Interviewer: The target is LptC from Terasakiispira papahanaumokuakeensis, a periplasmic protein of the lipopolysaccharide export machinery. Its sequence is: MNFWKKRKFRKGMALTGLVILGLALYEAQETRHTAPELPLPQVAGEPDYYLEGATLKHYTTLGQLQQTVTTPKLAHYPEQDLTTLLTPKVFGQNAAGQQWDARANSGTLRQSDTQLQLNQDIVLTLKAPDNRPPLTLTTTTLSVDLPHAQAQTEDPIQITQGEDITRALGLNVDLQQGILILPNQVEGHYESIRSPNS

The binder is a nanobody, numbered sequentially along its chain, and it starts as: EVQLVESGGGVVQPGGSLRLSCVASRIIFRISVMAWYRQTPGNQRDWLATINSLGVANYADSVKGRFTVSRDNAKNTVYLQMNSLRPEDTALYYCRDLNYNYWGQGTLVTVSS

Structure prediction before any mutation:
């Protein structure tokens, strides 16, 4: 049985109104690839399509762009309600208009492309609008609810800003307000230390 | 547990200035988002200003141009500089940590002619 069809990508329509439609609107860009070995995450079953050079944009019901997800390669698995992403990058703005971005080695989208899971070598950056150093967070997994701009992990995290380093177990992030919560602050392991030159 | 302690309130003439301080303990202050609110008797607390972890400030229209929020991460302190004070600025002033939703006890500012 041949389940591999290259077909014109219908724009995924979210089943839950205009916010969800804004999440799933954009066709992938077709690009020619000769790059060999960026492996997608392994998933049981066969994909019904895959795309190279994909861009996914999420919009509000008022037509305002909230996030952009780019990936050099994705594969869609309809039986699992799953899209796999190779080296995804996510771009957005908080409510104050400050830019943020995230990247990882791999990711998945579920629930009609609303729930993004990032895996391995995650870097989230909150950019400052002037010469102040950015706030950079690193971790090993990050779950992102794209419509609500909420992210979380239970893994160890590291936050850096200039020479300041904070380590903790777990994190919740409101990307719209730029609010970071360390859920184990009173019980967890975190510290604020300057990076010494000794 | 988190503790926020405001200070710097007092009595001042109209047109005068005050600087409020809020010292935070038992939080990682450099990633905090801090805010100032005020409350008059019988009313809800009104938002005045917010300063995020990157040092970017936002203000309510009622205080924009007169009030300035700033932070000193080395001292775990957020400040509210209040200039050109008016009798309607008389209130109990609170700082708030938006990351964990803690409030201070407040400091009283009285602007009297």
């Amino acid at each position: 049985m041949n389940f591999w069809k290259k077909r014109k990508f219908r724009k995924g329509m979210a089943l839950t109104g205009l916010v969800i439609l804004g999440l799933a609107l954009y066709e992938a860009q077709e690009t020619r690839h000769t790059a060999p070995e960026l492996p997608l995450p392994q998933v049981a079953g066969e994909p019904d399509y895959y795309l190279e050079g994909a861009t996914l944009k999420h919009y509000t019901t008022l037509g305002q762009l909230q996030q952009t997800v780019t990936t050099p390669k994705l594969a869609h698995y309809p039986e699992q309600d799953l899209t796999t992403l190779l080296t995804p990058k996510v771009f957005g703005q908080n409510a104050a208009g400050q830019q943020w971005d995230a990247r990882a080695n791999s990711g998945t989208l579920r629930q009609s492309d609303t729930q993004l899971q990032l895996n391995q070598d995650i870097v989230l950056t909150l950019k400052a609008p002037d010469n102040r150093p950015p706030l950079t967070l690193t971790t090993t997994t990050l779950s992102v609810d794209l419509p609500h701009a909420q992210a979380q992990t239970e893994d160890p995290i590291q936050i850096t800003q200039g020479e300041d380093i904070t380590r903790a177990l777990g994190l919740n992030v409101d990307l719209q307000q730029g609010i970071l919560i360390l859920p184990n602050q009173v019980e967890g392991h975190y510290e604020s230390i300057r990076s010494p030159n000794s | 547990e988190v503790q926020l302690v405001e200070s710097g309130g007092g009595v001042v003439q109209p047109g005068g200035s005050l600087r409020l301080s809020c010292v935070a303990s038992r939080i990682i202050f450099r990633i905090s988002v801090m805010a100032w609110y005020r409350q008059t008797p019988g009313n809800q607390r009104d938002w005045l200003a917010t300063i995020n972890s990157l040092g970017v400030a936002n203000y309510a229209d009622s205080v924009k141009g007169r009030f300035t929020v700033s932070r000193d991460n080395a001292k775990n302190t957020v400040y509210l500089q209040m200039n050109s004070l008016r009798p309607e600025d008389t209130a109990l002033y609170y700082c708030r940590d938006l990351n964990y939703n803690y409030w201070g006890q407040g400091t009283l500012v009285t602007v009297s002619s």

What is the site like?

Designer: It spans several strands and adjoining loops, with hydrophobic target residues such as Leu135, Ile159 and Ile179 among polar ones such as Gln98, Gln161 and Thr166. Every structure and outcome here is computed, with no measured affinity behind it. Each variant is compared with the parent, the best design so far.

Interviewer: Take phenylalanine in place of the binder's Arg30, in CDR1. The arginine touches the target's Asp164 and hydrogen-bonds to Thr166 and the Ile159 backbone. Gain or loss?

Designer: A predicted gain, so this becomes the parent. The ring lies against Ile159, Gln161, Asp164, Ile165 and Thr166. That broad contact probably outweighs the lost hydrogen bonds.

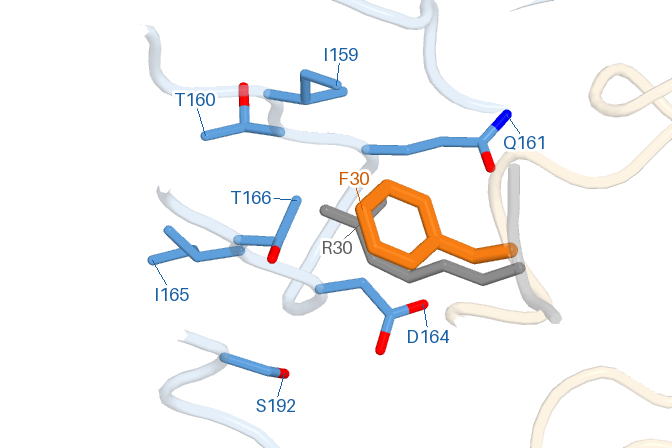
Phenylalanine in place of Arg30 near Ile159 and Thr166, with the old side chain gray, the new one orange and target residues blue. Only one of the repeated predictions is pictured each time, with dashes for its possible hydrogen bonds; the text goes by what most predictions agree on, which may be fewer bonds.

Interviewer: True or false: asparagine in place of Phe30, the ring covering that patch, strengthens binding.

Designer: False; predicted binding weakens, and the nanobody cannot be placed reliably. A short amide likely covers too little of the surface. Phenylalanine stays.

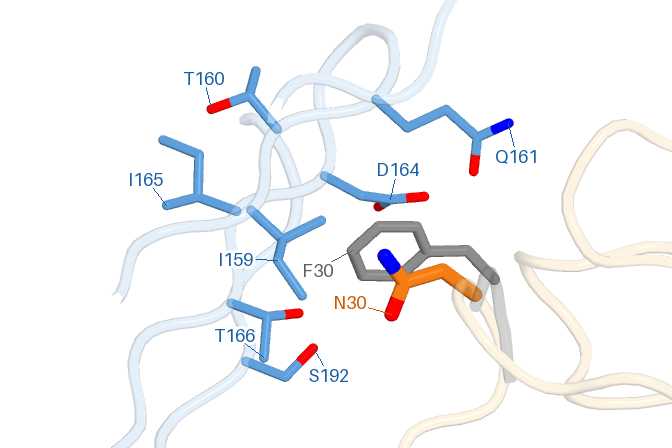
Asparagine in place of Phe30, with the target's Ile159, Gln161 and Thr166.

Interviewer: Next door, Ile31 rests against the target's Leu135, Ile159 and Leu182. Any benefit from serine in its place?

Designer: None; it is a large predicted liability, and the binding geometry becomes uncertain. A small hydroxyl side chain is presumably a poor partner for those hydrocarbon groups.

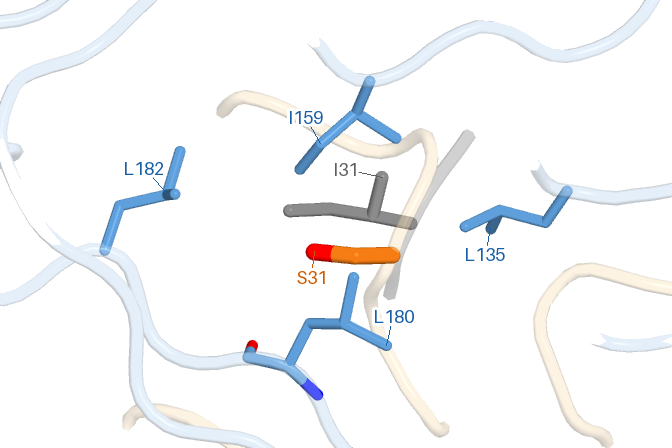
Serine in place of Ile31, overlaid on the parent's pose beside Leu135, Ile159 and Leu182.

Interviewer: Should valine in place of Ile31, at that same cluster, count as a gain of binding?

Designer: No, it is expected to lose binding, though less than serine, again without a dependable pose. Valine is hydrophobic but one carbon smaller, so filling the space seems to matter too.

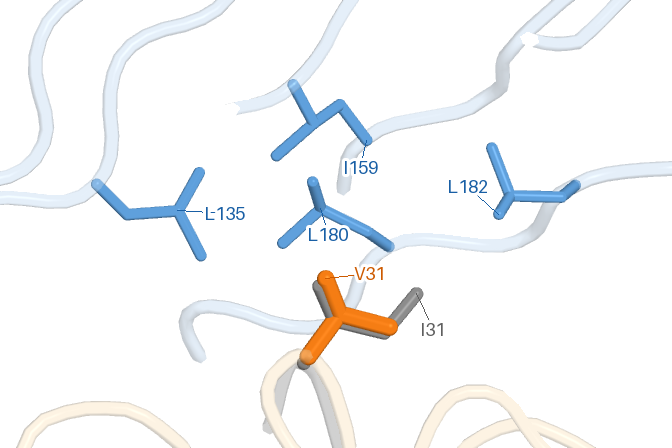
Valine in place of Ile31, with the target's Leu135, Ile159 and Leu182.

Interviewer: Ile27, also in CDR1, only grazes the target's Gln185. Is tyrosine in its place favourable?

Designer: No, strongly unfavourable in the prediction, with no clear docking arrangement. So slight a contact doesn't explain that. The isoleucine may help shape its own loop.

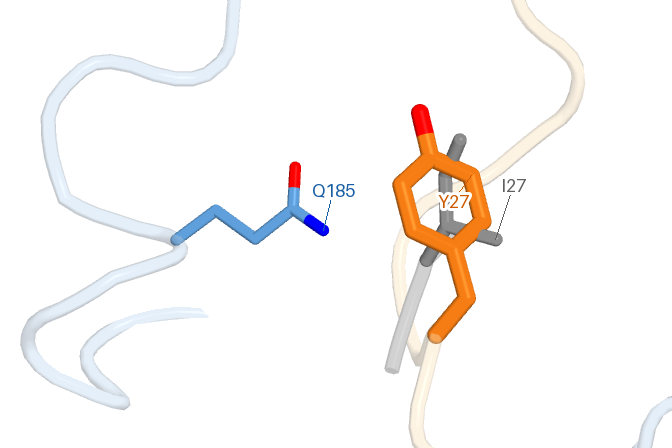
Tyrosine in place of Ile27, overlaid on the parent's pose near Gln185.

Interviewer: In CDR2, Ser53 brushes the target's Leu135, Gln161 and Gly178. Is threonine in its place tolerated without loss of affinity?

Designer: Yes, and predicted affinity even improves, so it is carried forward. Threonine sits against Leu135, and its backbone hydrogen-bonds to Gln161. The added methyl probably supplies the hydrophobic contact.

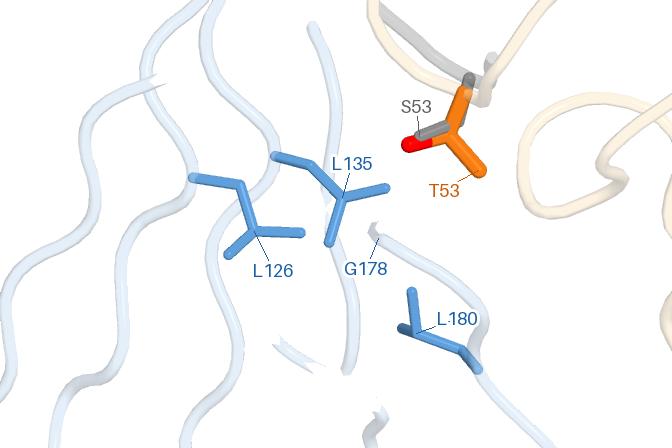
Threonine in place of Ser53, with the target's Leu126, Leu135 and Leu180.

Interviewer: In this parent, Ile31 contacts the target's Ile159 and Leu182. Is leucine in its place a gain or a loss?

Designer: Seemingly a gain, and it is kept. Leucine meets Leu135, Ile159 and Thr166, while the backbone of the binder's Asn73 picks up a hydrogen bond to the target's Arg194. The volume is unchanged, so the different branching may simply fit better.

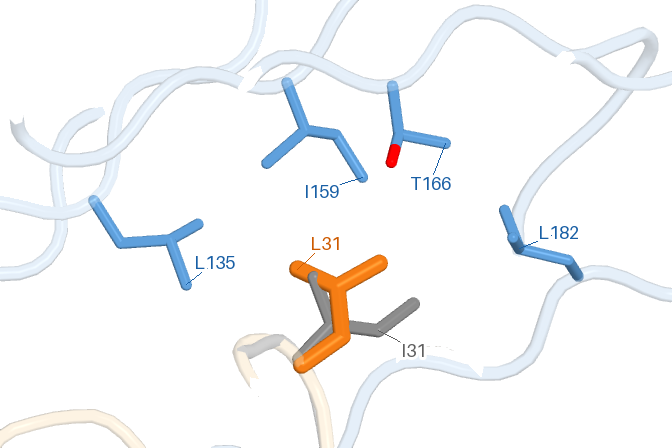
Leucine in place of Ile31, with the target's Leu135, Ile159, Thr166 and Leu182.

Interviewer: True or false: phenylalanine in place of Leu31, between Leu135, Ile159 and Thr166, strengthens binding.

Designer: False; modelled binding gets much weaker, and the placement is doubtful. The rigid ring is probably too bulky. With serine and valine also losing, the acceptable size range looks narrow.

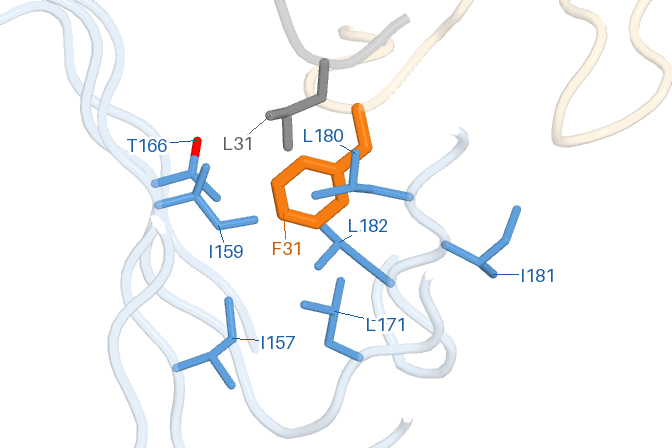
Phenylalanine in place of Leu31, overlaid on the parent's pose among Ile159, Thr166 and Leu182.

Interviewer: Gly55, in CDR2, has no consistent contact with the target in this parent. Any benefit from serine in its place?

Designer: Yes, a predicted benefit, and it joins the parent. Its backbone hydrogen-bonds to the target's Arg132, as glycine's does in the starting design. Serine may therefore help by steadying the loop.

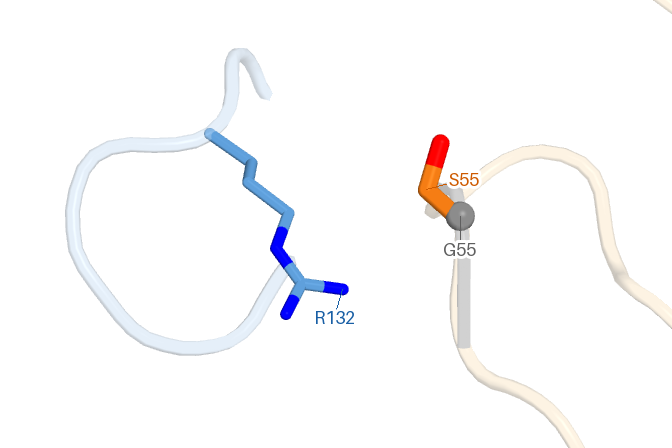
Serine in place of Gly55, beside the target's Arg132.

Interviewer: Now tyrosine in place of Phe30, with arginine in place of Ser32. The ring covers the patch from the target's Ile159 to Thr166, while the serine makes no lasting contact. Does the pair gain binding?

Designer: Yes, it is computed to gain, and both mutations are kept. Tyrosine still leans on Gln161 and Asp164, and hydrogen-bonds to the backbones of Ile159 and Thr166 and to the Thr166 side chain. Arginine just skims Gln185. The binder's Ile28 loses contact with Thr166, and its Tyr100 no longer rests against Gln185. A ring that also hydrogen-bonds is a plausible explanation, but neither mutation appears alone, so neither can take the credit.

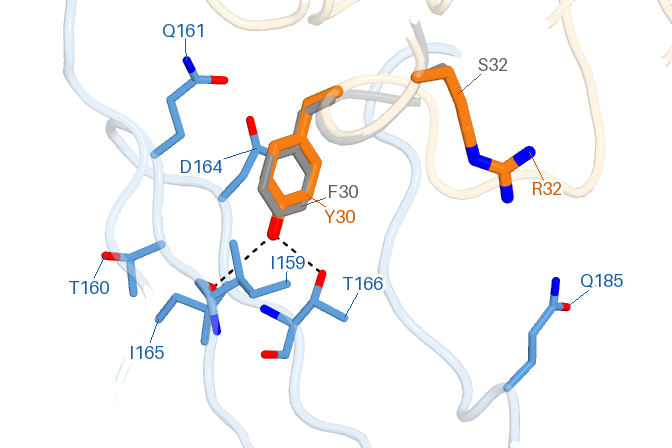
Tyrosine in place of Phe30 and arginine in place of Ser32, with the target's Ile159, Thr166 and Gln185.

Interviewer: Leu54, in CDR2, nestles against the target's Gln98, Leu126, Lys127 and Ala128. Is lysine in its place favourable?

Designer: No, it is predicted to be highly unfavourable, with no trustworthy pose. Putting a charge against Leu126 and Ala128 likely costs hydrating water and offers little in return.

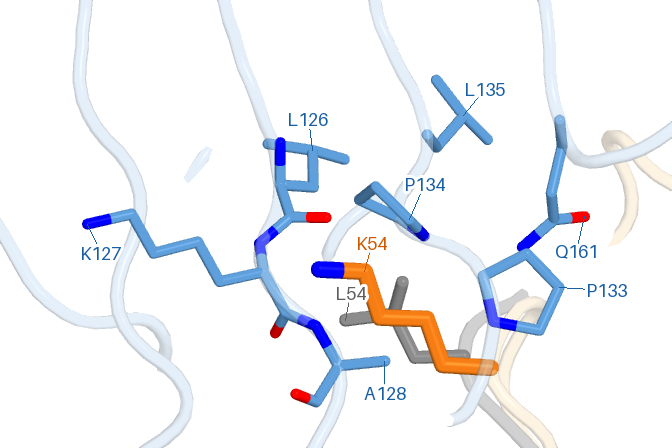
Lysine in place of Leu54, overlaid on the parent's pose near Leu126, Lys127 and Ala128.

Interviewer: Tyr30 has its hydrogen bonds to Ile159 and Thr166 and its contact with Gln161 and Asp164. Is serine in its place tolerated?

Designer: No, much of the predicted affinity is lost. Serine hardly reaches Gln161 and Asp164, the hydrogen bonds vanish, and the binder's Leu54 loses Gln98. A hydroxyl seems of little use without the ring's reach and surface.

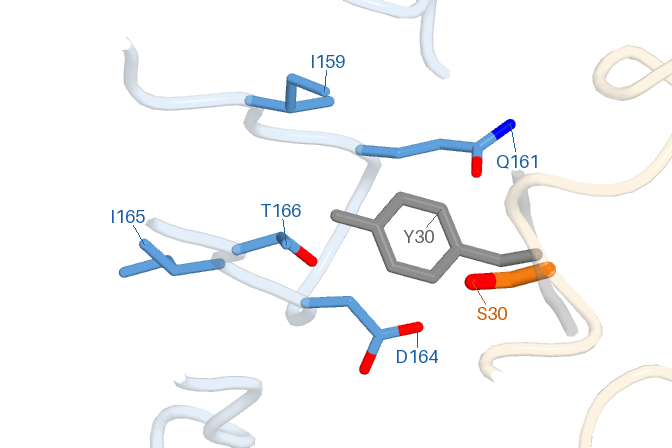
Serine in place of Tyr30, with the target's Ile159, Gln161, Asp164 and Thr166.

Interviewer: In CDR3, Asn99 lies against the target's Ile179 and hydrogen-bonds to the Leu180 backbone. Methionine in its place: gain or loss?

Designer: Seemingly a heavy loss, and the modelled complex is unreliable. Methionine cannot reproduce the amide's hydrogen bonding, which may matter more here than extra hydrophobic surface.

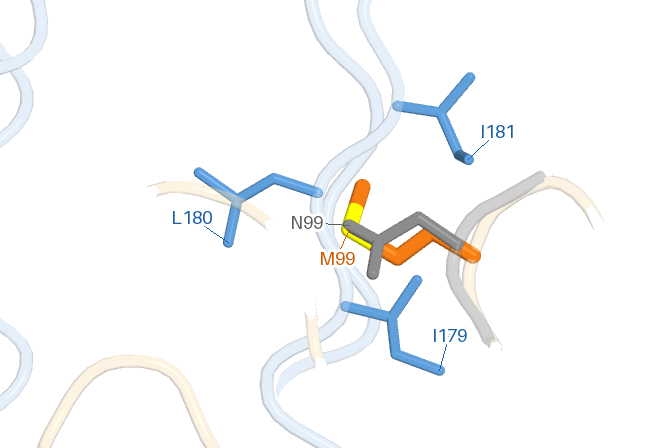
Methionine in place of Asn99, overlaid on the parent's pose beside Ile179, Leu180 and Ile181.

Interviewer: True or false: glutamate in place of Leu54, which touches the target's Lys127 as well as Gln98, Leu126 and Ala128, strengthens binding.

Designer: False; predicted binding falls steeply, and no convincing pose emerges. Both charges fare badly, which suggests that this spot prefers a nonpolar side chain despite the nearby lysine.

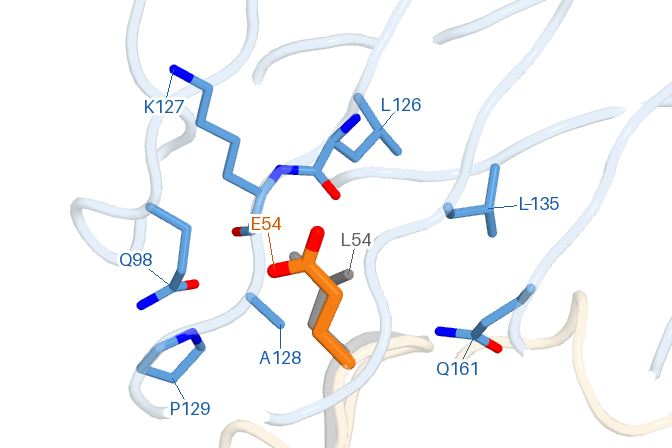
Glutamate in place of Leu54, overlaid on the parent's pose near Gln98, Leu126 and Lys127.

Interviewer: Any benefit from proline in place of Val33, which contacts the target's Ile179, together with tyrosine in place of Leu54 in that same niche?

Designer: None; the pair is a major predicted liability, leaving the orientation unresolved. Proline could distort the backbone, or tyrosine could crowd the niche. The two effects can't be separated.

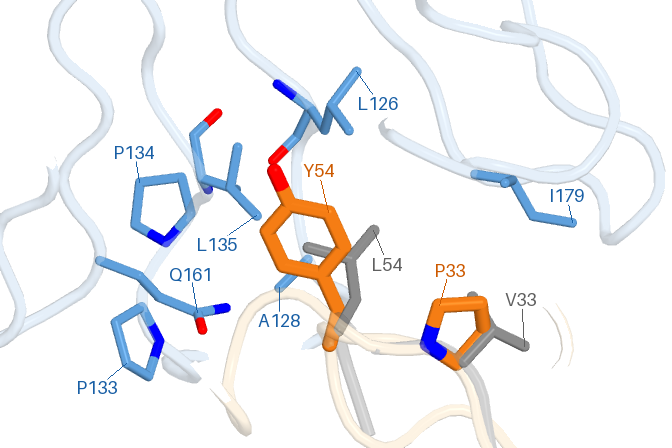
Proline in place of Val33 and tyrosine in place of Leu54, overlaid on the parent's pose with Leu126, Ala128 and Ile179.

Interviewer: Leu98, in CDR3, makes only glancing contact with the target's Ile179. Should isoleucine in its place count as a gain?

Designer: No, predicted binding is about the same, so the parent stands. Isoleucine touches Ile179 just as lightly, and the binder's Val33 loses its contact there. Position 98 appears peripheral.

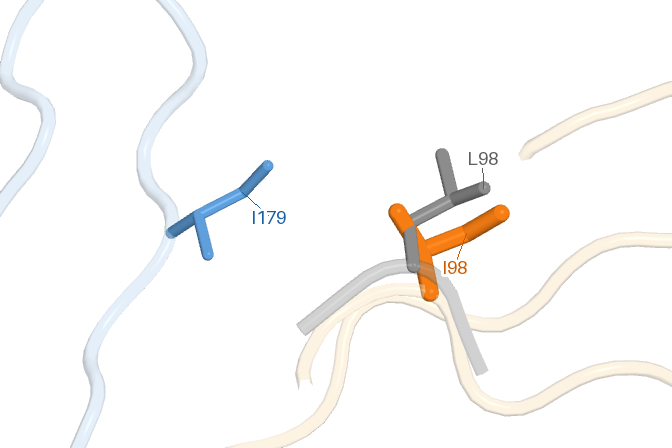
Isoleucine in place of Leu98, beside the target's Ile179.

Interviewer: Is arginine in place of Leu98, at that edge of Ile179, favourable?

Designer: It is computed as neutral, and leucine stays. Arginine makes fuller contact with Ile179, to no evident advantage. Its charged tip can perhaps remain in water.

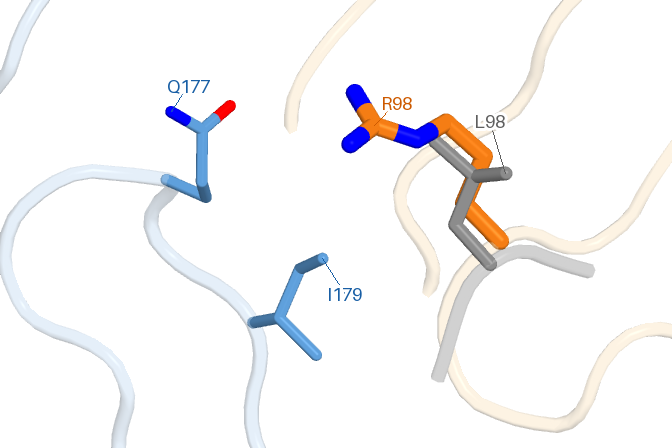
Arginine in place of Leu98, with the target's Gln177 and Ile179.

Interviewer: Consider phenylalanine in place of Leu31, now touching Ile159 and Thr166, plus methionine in place of Leu54, against Gln98 and Leu126 through Ala128. Is that tolerated?

Designer: No, expected affinity drops sharply, and the pose is uncertain. Phenylalanine at 31 is damaging alone in an earlier parent, so it could account for this. Methionine's own effect is unknown.

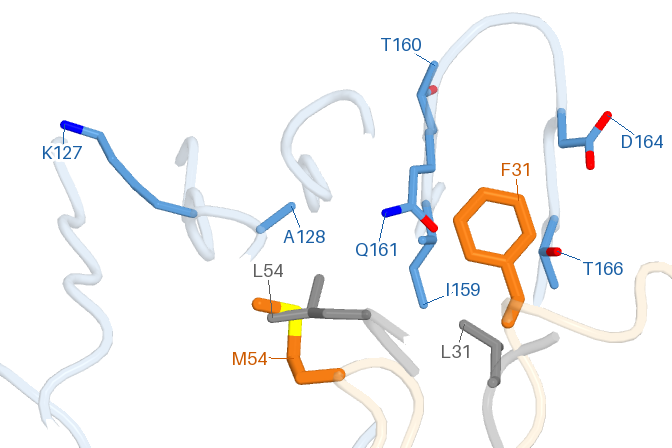
Phenylalanine in place of Leu31 and methionine in place of Leu54, with the target's Lys127, Ala128, Ile159 and Thr166.

Interviewer: Which design comes out best overall?

Designer: The one carrying Tyr30, Leu31, Arg32, Thr53 and Ser55. It is predicted to bind far better than the start, with a confidently modelled interface. Its sequence is: EVQLVESGGGVVQPGGSLRLSCVASRIIFYLRVMAWYRQTPGNQRDWLATINTLSVANYADSVKGRFTVSRDNAKNTVYLQMNSLRPEDTALYYCRDLNYNYWGQGTLVTVSS

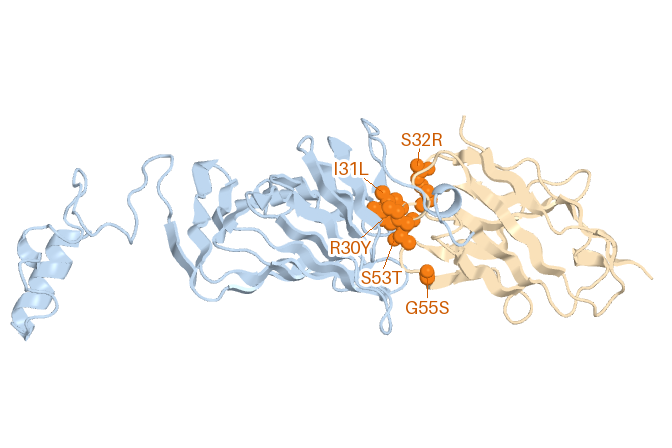
The whole final complex, with the target pale blue, the binder pale orange and the side chains that differ from the start as orange spheres.

Interviewer: What does this target want from a binder?

Designer: In CDR1, the predictions favor an aromatic ring at 30 across the target's Gln161 and Asp164, with tyrosine also hydrogen-bonding to Ile159 and Thr166. At 31 they favor a medium aliphatic side chain against Ile159, leucine above all.

In CDR2, they favor threonine at 53 beside Leu135, leucine at 54 against Leu126 and Ala128, and serine at 55 by Arg132. In CDR3, they favor Asn99 bonding to the Leu180 backbone, while 98 accepts either substitute without gain. The binder's Val33, Asn52, Val56 and Tyr100 also make contacts, though none is varied alone.

They disfavor short polar residues at 30, smaller or aromatic ones at 31, either charge at 54, methionine at 99 and tyrosine at 27.